Side-chain swaps in a minibinder against RNA 2',3'-cyclic phosphodiesterase

The target is the RNA 2',3'-cyclic phosphodiesterase from Pseudoduganella: MIANQPTGPATRKLFYALWPDAAAREALASLQDGVAGRLTPSAKLHLTLAFLGQVPADAVPALLDIRDALVVPPLALVVDCYGYFTRPRIAWAGMSDVPPALVALHEDLVRRVAAAGFSAATHDAFRPHVTLAREAREAPSAAPLVPVTWHVDRAVLVESLPDGRYVPVDRHGDHLSREEFAG

The starting design is a 66-residue minibinder: LPFYLLMSRKEFDKFIKKLTKAVEEYKKKLKKESGSDDDYSEEIEYLWIKLDNIEERYEKKKAEQQ

Predicted starting complex, target first:
Amino acid sequence: MIANQPTGPATRKLFYALWPDAAAREALASLQDGVAGRLTPSAKLHLTLAFLGQVPADAVPALLDIRDALVVPPLALVVDCYGYFTRPRIAWAGMSDVPPALVALHEDLVRRVAAAGFSAATHDAFRPHVTLAREAREAPSAAPLVPVTWHVDRAVLVESLPDGRYVPVDRHGDHLSREEFAG
Amino acid sequence: LPFYLLMSRKEFDKFIKKLTKAVEEYKKKLKKESGSDDDYSEEIEYLWIKLDNIEERYEKKKAEQQ
Repeated sequence: MIANQPTGPATRKLFYALWPDAAAREALASLQDGVAGRLTPSAKLHLTLAFLGQVPADAVPALLDIRDALVVPPLALVVDCYGYFTRPRIAWAGMSDVPPALVALHEDLVRRVAAAGFSAATHDAFRPHVTLAREAREAPSAAPLVPVTWHVDRAVLVESLPDGRYVPVDRHGDHLSREEFAG
Repeated sequence: LPFYLLMSRKEFDKFIKKLTKAVEEYKKKLKKESGSDDDYSEEIEYLWIKLDNIEERYEKKKAEQQ
């Protein structure tokens, strides 16, 4: 008789993010037109709020409690500029006017993560951005960017899987179904 | 104040070079252990952005002293 089942992984690789719905994802993907490099798949487009890295699997309920305690105000992110991180060769899209509410959300999240005993994002300047391409040999071209407004209403806890997928974690600590996180 | 803001230019340049090398070595380690390049991309991106933030903050501090 089998009395126990195998335990899950000892750790999980997690981060908090703003995750686009289908309409926002399509709009953000339009910013990738003409961008060189290894393009981020549209399903992985996001804005990272806080990176956690490898955390104990039994810590996930606490991390979900933190997600649920965040007050995410209605935000309109006007994504209107390209940027480039030279060292990692990352082309990104960003906001020339970062909403103060987004900065406050990030800071609240970092405080809660630190208070719960997890490795906090540092008190470094928050650089909100959407990664469009990696392995980009040069900054995105000077072609005019057509601004995109991304309406945000939720933060998600996301798992980075060994096969390269990013999958939001549901309230039970499991991965959301394809239908649930696609839209 | 973060300790690196107290460094001389020479000390800081050496510090940044050391950090850059450490991130490069860590990336090599993760690549050997990973089943996919994308598995570690978010982690490496985080480290590079953090290093860029350190450099930007140092430059702002030194510009304020001019």

The binder meets the target through its second helix and the loop before it. The site is rich in positive charge, with target K13, R87, R127 and R134 facing acidic binder side chains, while target F51, F85, P88 and I90 offer nonpolar surface. Every structure and every rise, fall or lack of change described here is computed, not measured. Each trial modifies the best design so far, called the parent.

1. D39R with W48L scores above the starting design. In the loop, binder R39 keeps a backbone hydrogen bond to target K13 but gives up the aspartate's salt bridge and its contacts with target S160 and P162. On helix 2, leucine lies against target R87 and P88, as tryptophan did. The pose shifts: binder D38 loses its salt bridges, binder E42 engages target K13 and S160, and binder Y4 hydrogen-bonds to target D124. The benefit may lie in this reseating, though neither swap is isolated. Both are carried forward.

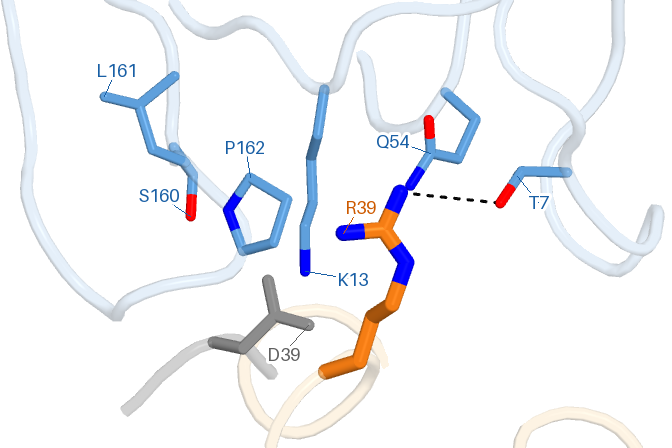
D39R among target T7, K13, Q54, S160, L161 and P162, with the old side chain gray, the new one orange and target residues blue. In every panel, a dashed line is a polar contact in that particular model; only those that persist from model to model count as bonds in the text.

2. D52W with R57K gives a large predicted loss. Binder D52, on helix 2, hydrogen-bonds to the backbone of target T86 and R87 and pairs with the R87 charge. Tryptophan trades all of this for contact with target F85, and in the shifted pose binder E42 loses its bonds to target K13, S160 and Y166. Lysine at 57 preserves the salt bridge to target D124, so D52W is the likelier cause. The parent stays.

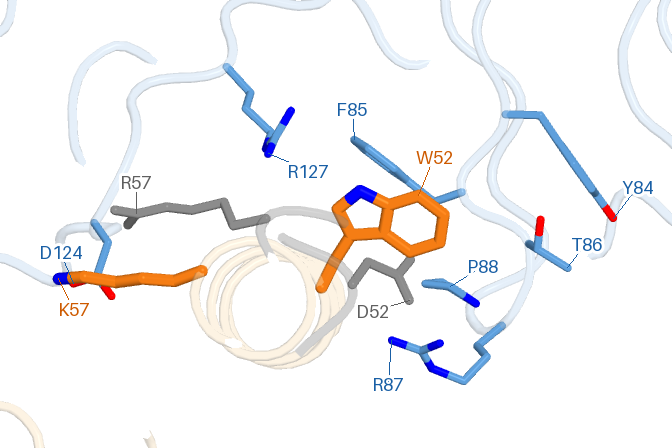
D52W and R57K, with target Y84 through P88, D124 and R127.

3. With Y40N and L48W, predicted affinity decreases. In the loop, asparagine hydrogen-bonds to target K13, which tyrosine only grazed, and tryptophan covers the same target R87 and P88 as leucine. However, the binder moves, undoing the Y4 and E42 bonds gained in trial 1. A bulky ring at 48 may favor a poorer seating, although Y40N could contribute. Neither swap is kept.

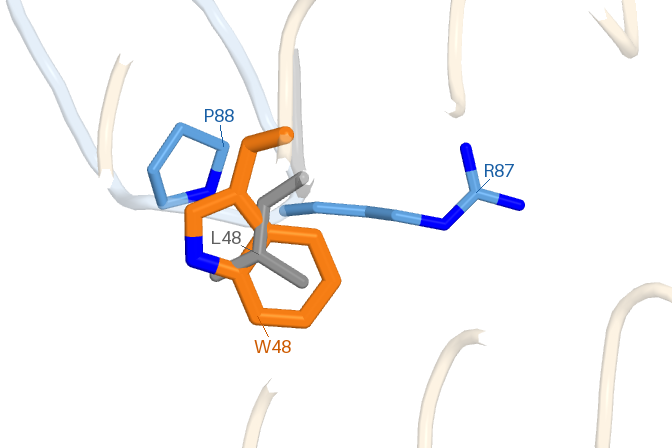
L48W beside target R87 and P88.

4. E45R leaves predicted affinity essentially unchanged. Binder E45, on helix 2, rests against target I90 and R134 and forms a salt bridge with the latter. Arginine keeps the packing but puts two positive charges side by side. That a charge reversal is tolerated suggests this salt bridge contributes little overall. The parent retains E45.

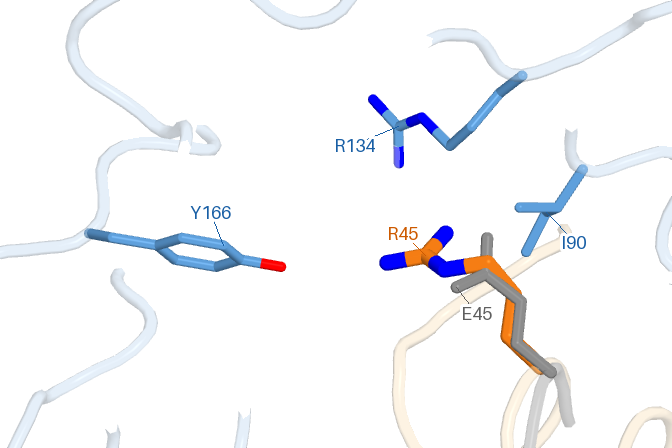
E45R with target I90, R134 and Y166.

5. T20D with L48F scores below the parent. From helix 1, aspartate forms a salt bridge to target R87, which threonine hardly reached, while phenylalanine takes over leucine's contacts with target R87 and P88. The pose shifts again. Binder E42 finds other partners but loses target K13 and S160, and binder Y4 loses its bond to target D124. The resemblance to trial 3 suggests that aromatics suit position 48 less well than leucine. Both swaps are dropped.

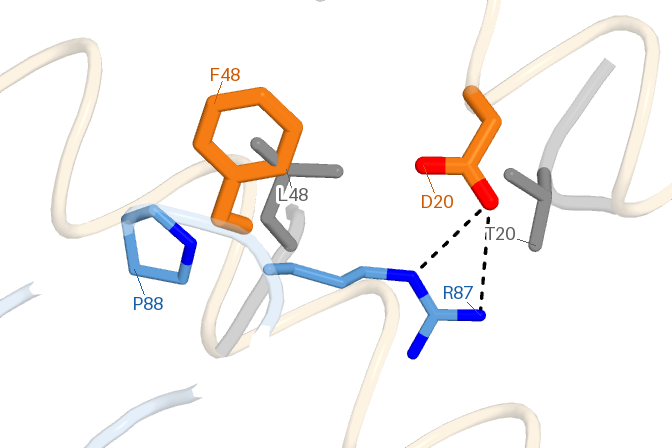
L48F and T20D near target R87 and P88.

6. E45K with Y46H is expected to reduce affinity. Lysine hydrogen-bonds to target H129 and T131 but replaces the salt bridge to target R134 with a like-charge approach. Next door, histidine stays against target F51 while losing tyrosine's hydrogen bond to target T48 and its contact with target H123. The Y4 and E42 bonds from trial 1 also disappear. Since arginine is tolerated at 45, repulsion alone is an unlikely explanation, and these wider losses may matter more. The parent is unchanged.

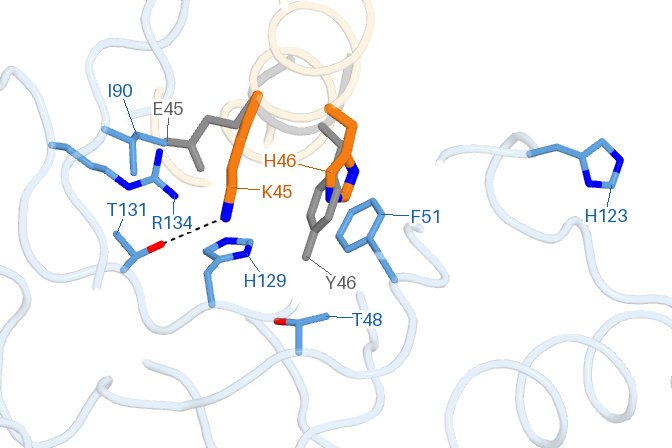
E45K and Y46H among target T48, F51, I90, H123, H129, T131 and R134.

7. R39E produces a predicted loss. One might expect an acid to pair with target K13, but the glutamate only brushes that residue and target P162, and the backbone hydrogen bond made by binder R39 is gone. Binder E43 also loses its salt bridge to target K13, and binder Y4 its bond to target D124. Complementary charge seems of little use here without the geometry to make a pair. R39 stays.

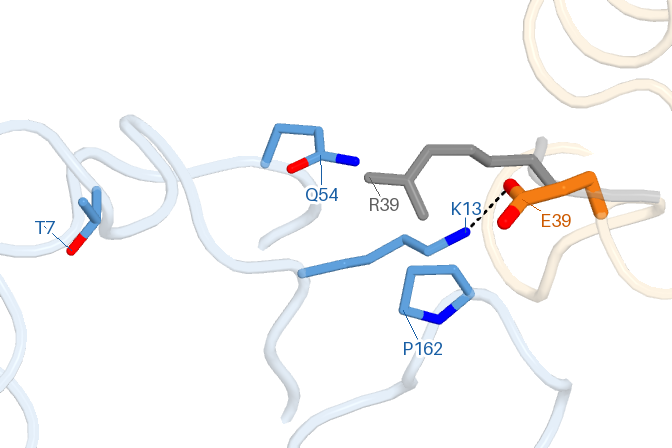
R39E with target T7, K13, Q54 and P162.

8. For Y46H with K50R, predicted affinity increases. Histidine gives up the hydrogen bond to target T48, keeps the packing against target F51 and H123, and adds a hydrogen bond to H123. One helical turn along, arginine settles against that same target histidine, which lysine scarcely met. Both swaps thus converge on one residue, plausibly explaining the gain. Y46H is also part of the losing pair in trial 6, so it cannot be called beneficial by itself. Both enter the parent.

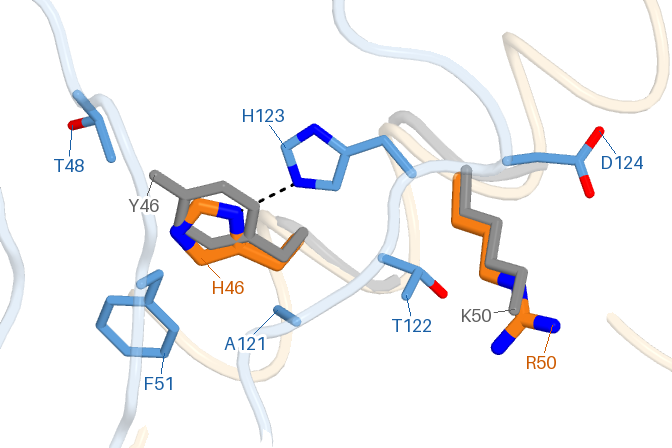
Y46H and K50R with target T48, F51 and A121 through D124.

9. Y4F with E45D scores far below the parent. Without its hydroxyl, binder residue 4, in the N-terminal loop, loses both its hydrogen bond and its packing with target D124. The shorter acid at 45 still pairs with target R134 but leaves target I90 for P88, and binder E42 loses its bonds to target K13 and S160. Two conservative swaps thus disturb several contacts, and either could account for much of the loss. Neither is retained.

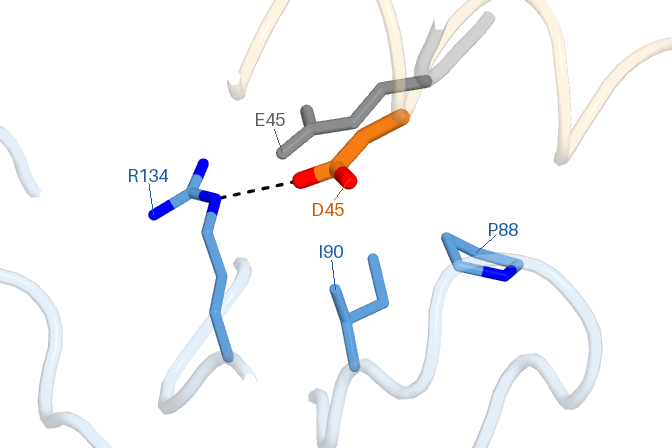
E45D beside target P88, I90 and R134.

10. Y4M with I54V brings a predicted loss. Methionine makes no lasting contact where tyrosine bonded to target D124. On helix 2, valine is one carbon smaller than isoleucine and barely reaches that same aspartate. Both swaps loosen the hold on D124, a plausible cause, though their shares cannot be separated. The parent keeps Y4 and I54.

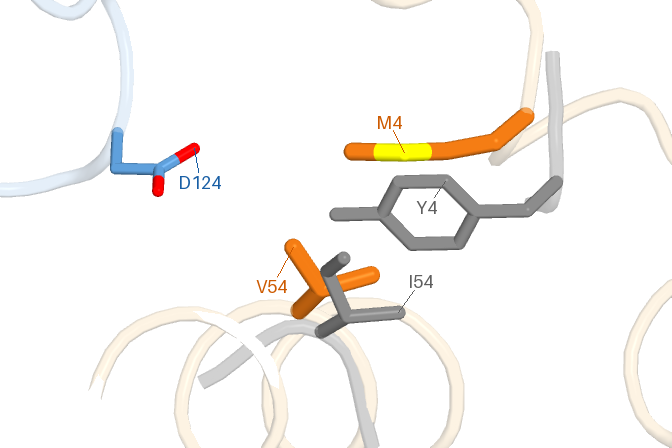
Y4M and I54V around target D124.

11. R50N scores level with the parent. Asparagine lies against target H123 as arginine does, so neither a long side chain nor a positive charge appears necessary at binder position 50. With nothing gained, R50 remains.

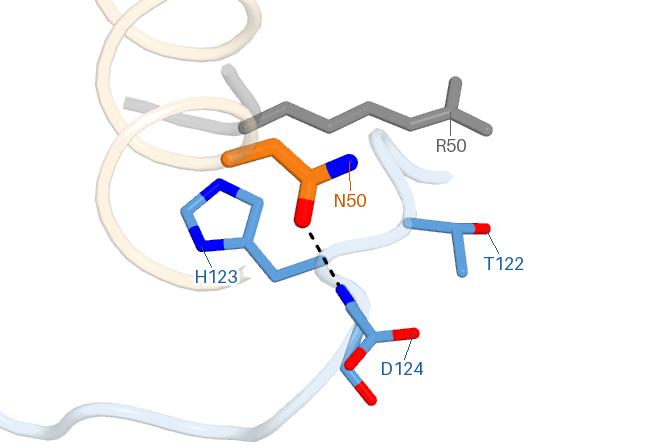
R50N with target T122, H123 and D124.

12. I49L is expected to reduce affinity. In the middle of helix 2, isoleucine contacts target F85 and H123; leucine keeps F85 but exchanges H123 for target P88. Although some contacts appear elsewhere, binder D52 loses its hydrogen bond to the target T86 backbone, and binder E42 its salt bridge to target K13. The two side chains are isomers, so branching probably matters to how the helix sits. I49 stays.

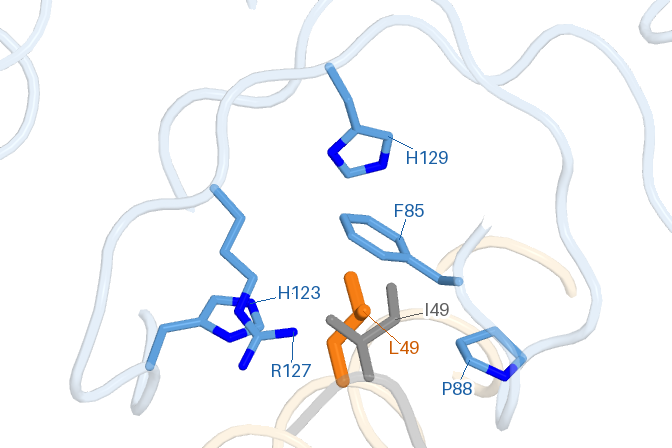
I49L among target F85, P88, H123, R127 and H129.

13. With E56K, predicted affinity decreases sharply. Binder E56, farther along helix 2, forms a salt bridge with target R127, and lysine turns that attraction into a meeting of like charges. No other contact changes, which points directly to electrostatics. Compare the harmless reversal at position 45: two glutamate–arginine pairs can look alike yet differ greatly in worth. The swap is discarded.

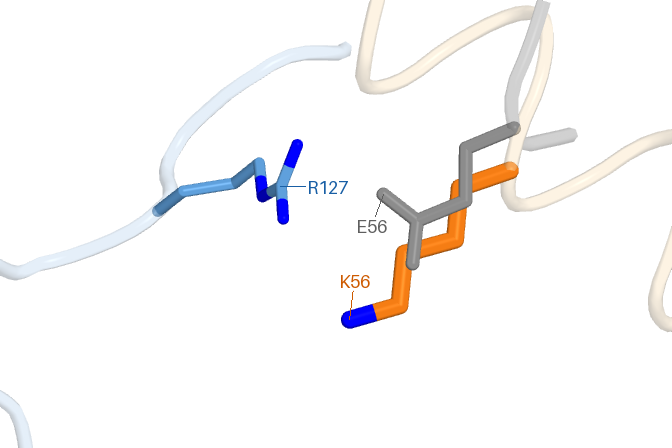
E56K next to target R127.

14. I16L with Y40L yields a predicted gain. On helix 1, residue 16 only skims target R87 before and after. In the loop, leucine at 40 rests against target P88, whereas the parent's tyrosine has no consistent partner. This new nonpolar contact is the likelier source of the gain, which comes even though binder R39 now approaches the like-charged target R38. Both swaps are carried forward.

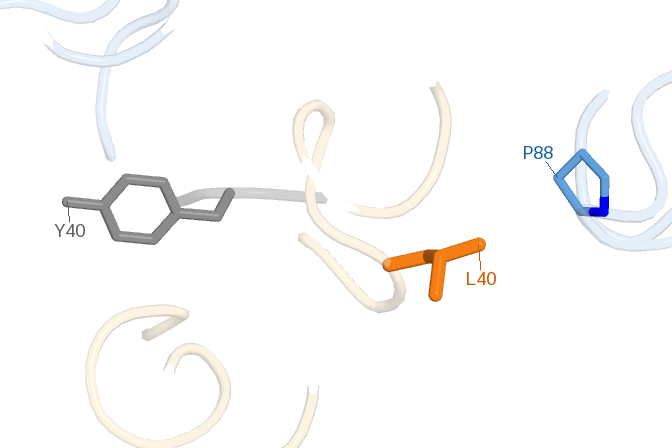
Y40L near target P88, with the old binder superimposed on the new pose.

15. Y4K with R57P scores far below the parent. Lysine loses tyrosine's hydrogen bond and packing with target D124, and proline loses arginine's hydrogen bond to the backbone of the same residue. Neither new side chain holds a contact with the target. Proline also lacks a backbone NH and may distort helix 2, adding to the cost. The parent stands.

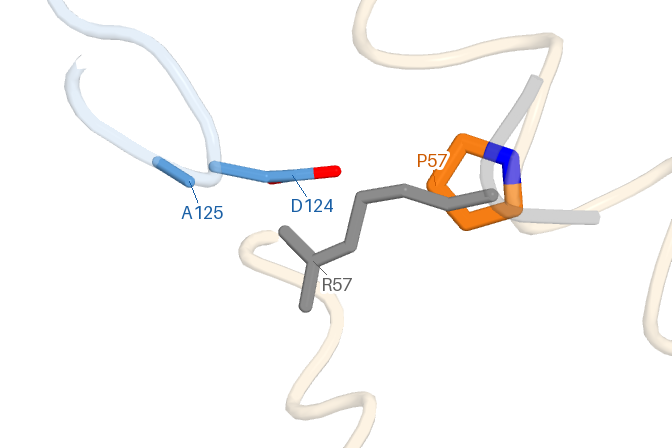
R57P with target D124 and A125.

16. N53L is expected to enhance affinity. On helix 2, asparagine hydrogen-bonds to target R127 and lies against it. Leucine forfeits the bond, keeps the packing and also reaches target A125. A nonpolar side chain probably fits the alanine and the arginine's aliphatic stem better, and costs less to remove from water than an amide. The swap is kept.

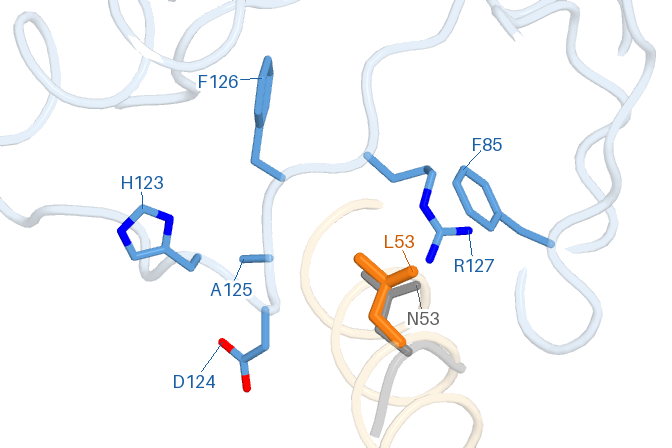
N53L among target F85 and H123 through R127.

The best design comes from trial 16, carries I16L, D39R, Y40L, Y46H, W48L, K50R and N53L, and scores far above the start, with a confidently predicted interface: LPFYLLMSRKEFDKFLKKLTKAVEEYKKKLKKESGSDDRLSEEIEHLLIRLDLIEERYEKKKAEQQ

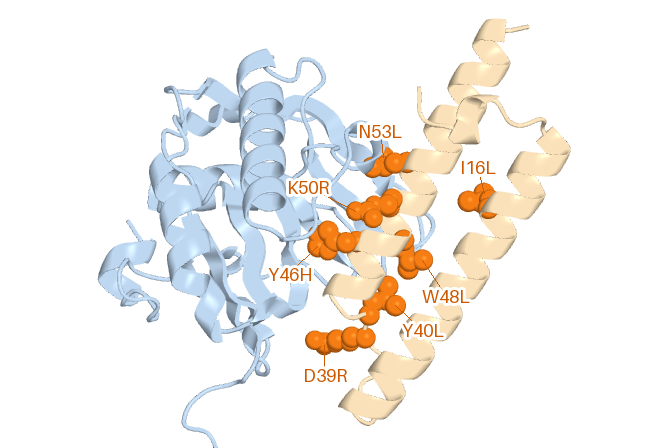
The whole final complex, with the target pale blue, the binder pale orange and side chains that differ from the start as orange spheres.

For this target, the predictions favor a helix that combines well-placed acids with aliphatic packing. The clearest requirement is an acid at binder position 56, facing target R127. Binder D52, which grips the target loop at T86 and R87, also appears important. Binder E42 is never swapped, but its bonds to target K13 and S160 vanish in many lower-scoring designs. Binder E43 and E55 add salt bridges to target K13 and R87 whose value is untested. Charge seems to matter less at binder position 45, which tolerates arginine, and at 50, which tolerates asparagine.

For packing, the predictions favor binder I49 against target F85 and binder L53 against target A125 and R127, each supported by a single swap. Paired swaps give more tentative support to leucines at 40 and 48 near target P88, and to H46, against target F51, in company with R50. Binder Y4 looks worth keeping, since every pair that replaces it scores lower, although its bond to target D124 is not among the final design's steady contacts. The changes to avoid are lysine at 56, glutamate at 39 and leucine at 49, and probably also aromatics at 48, tryptophan at 52 and proline within the binding helix.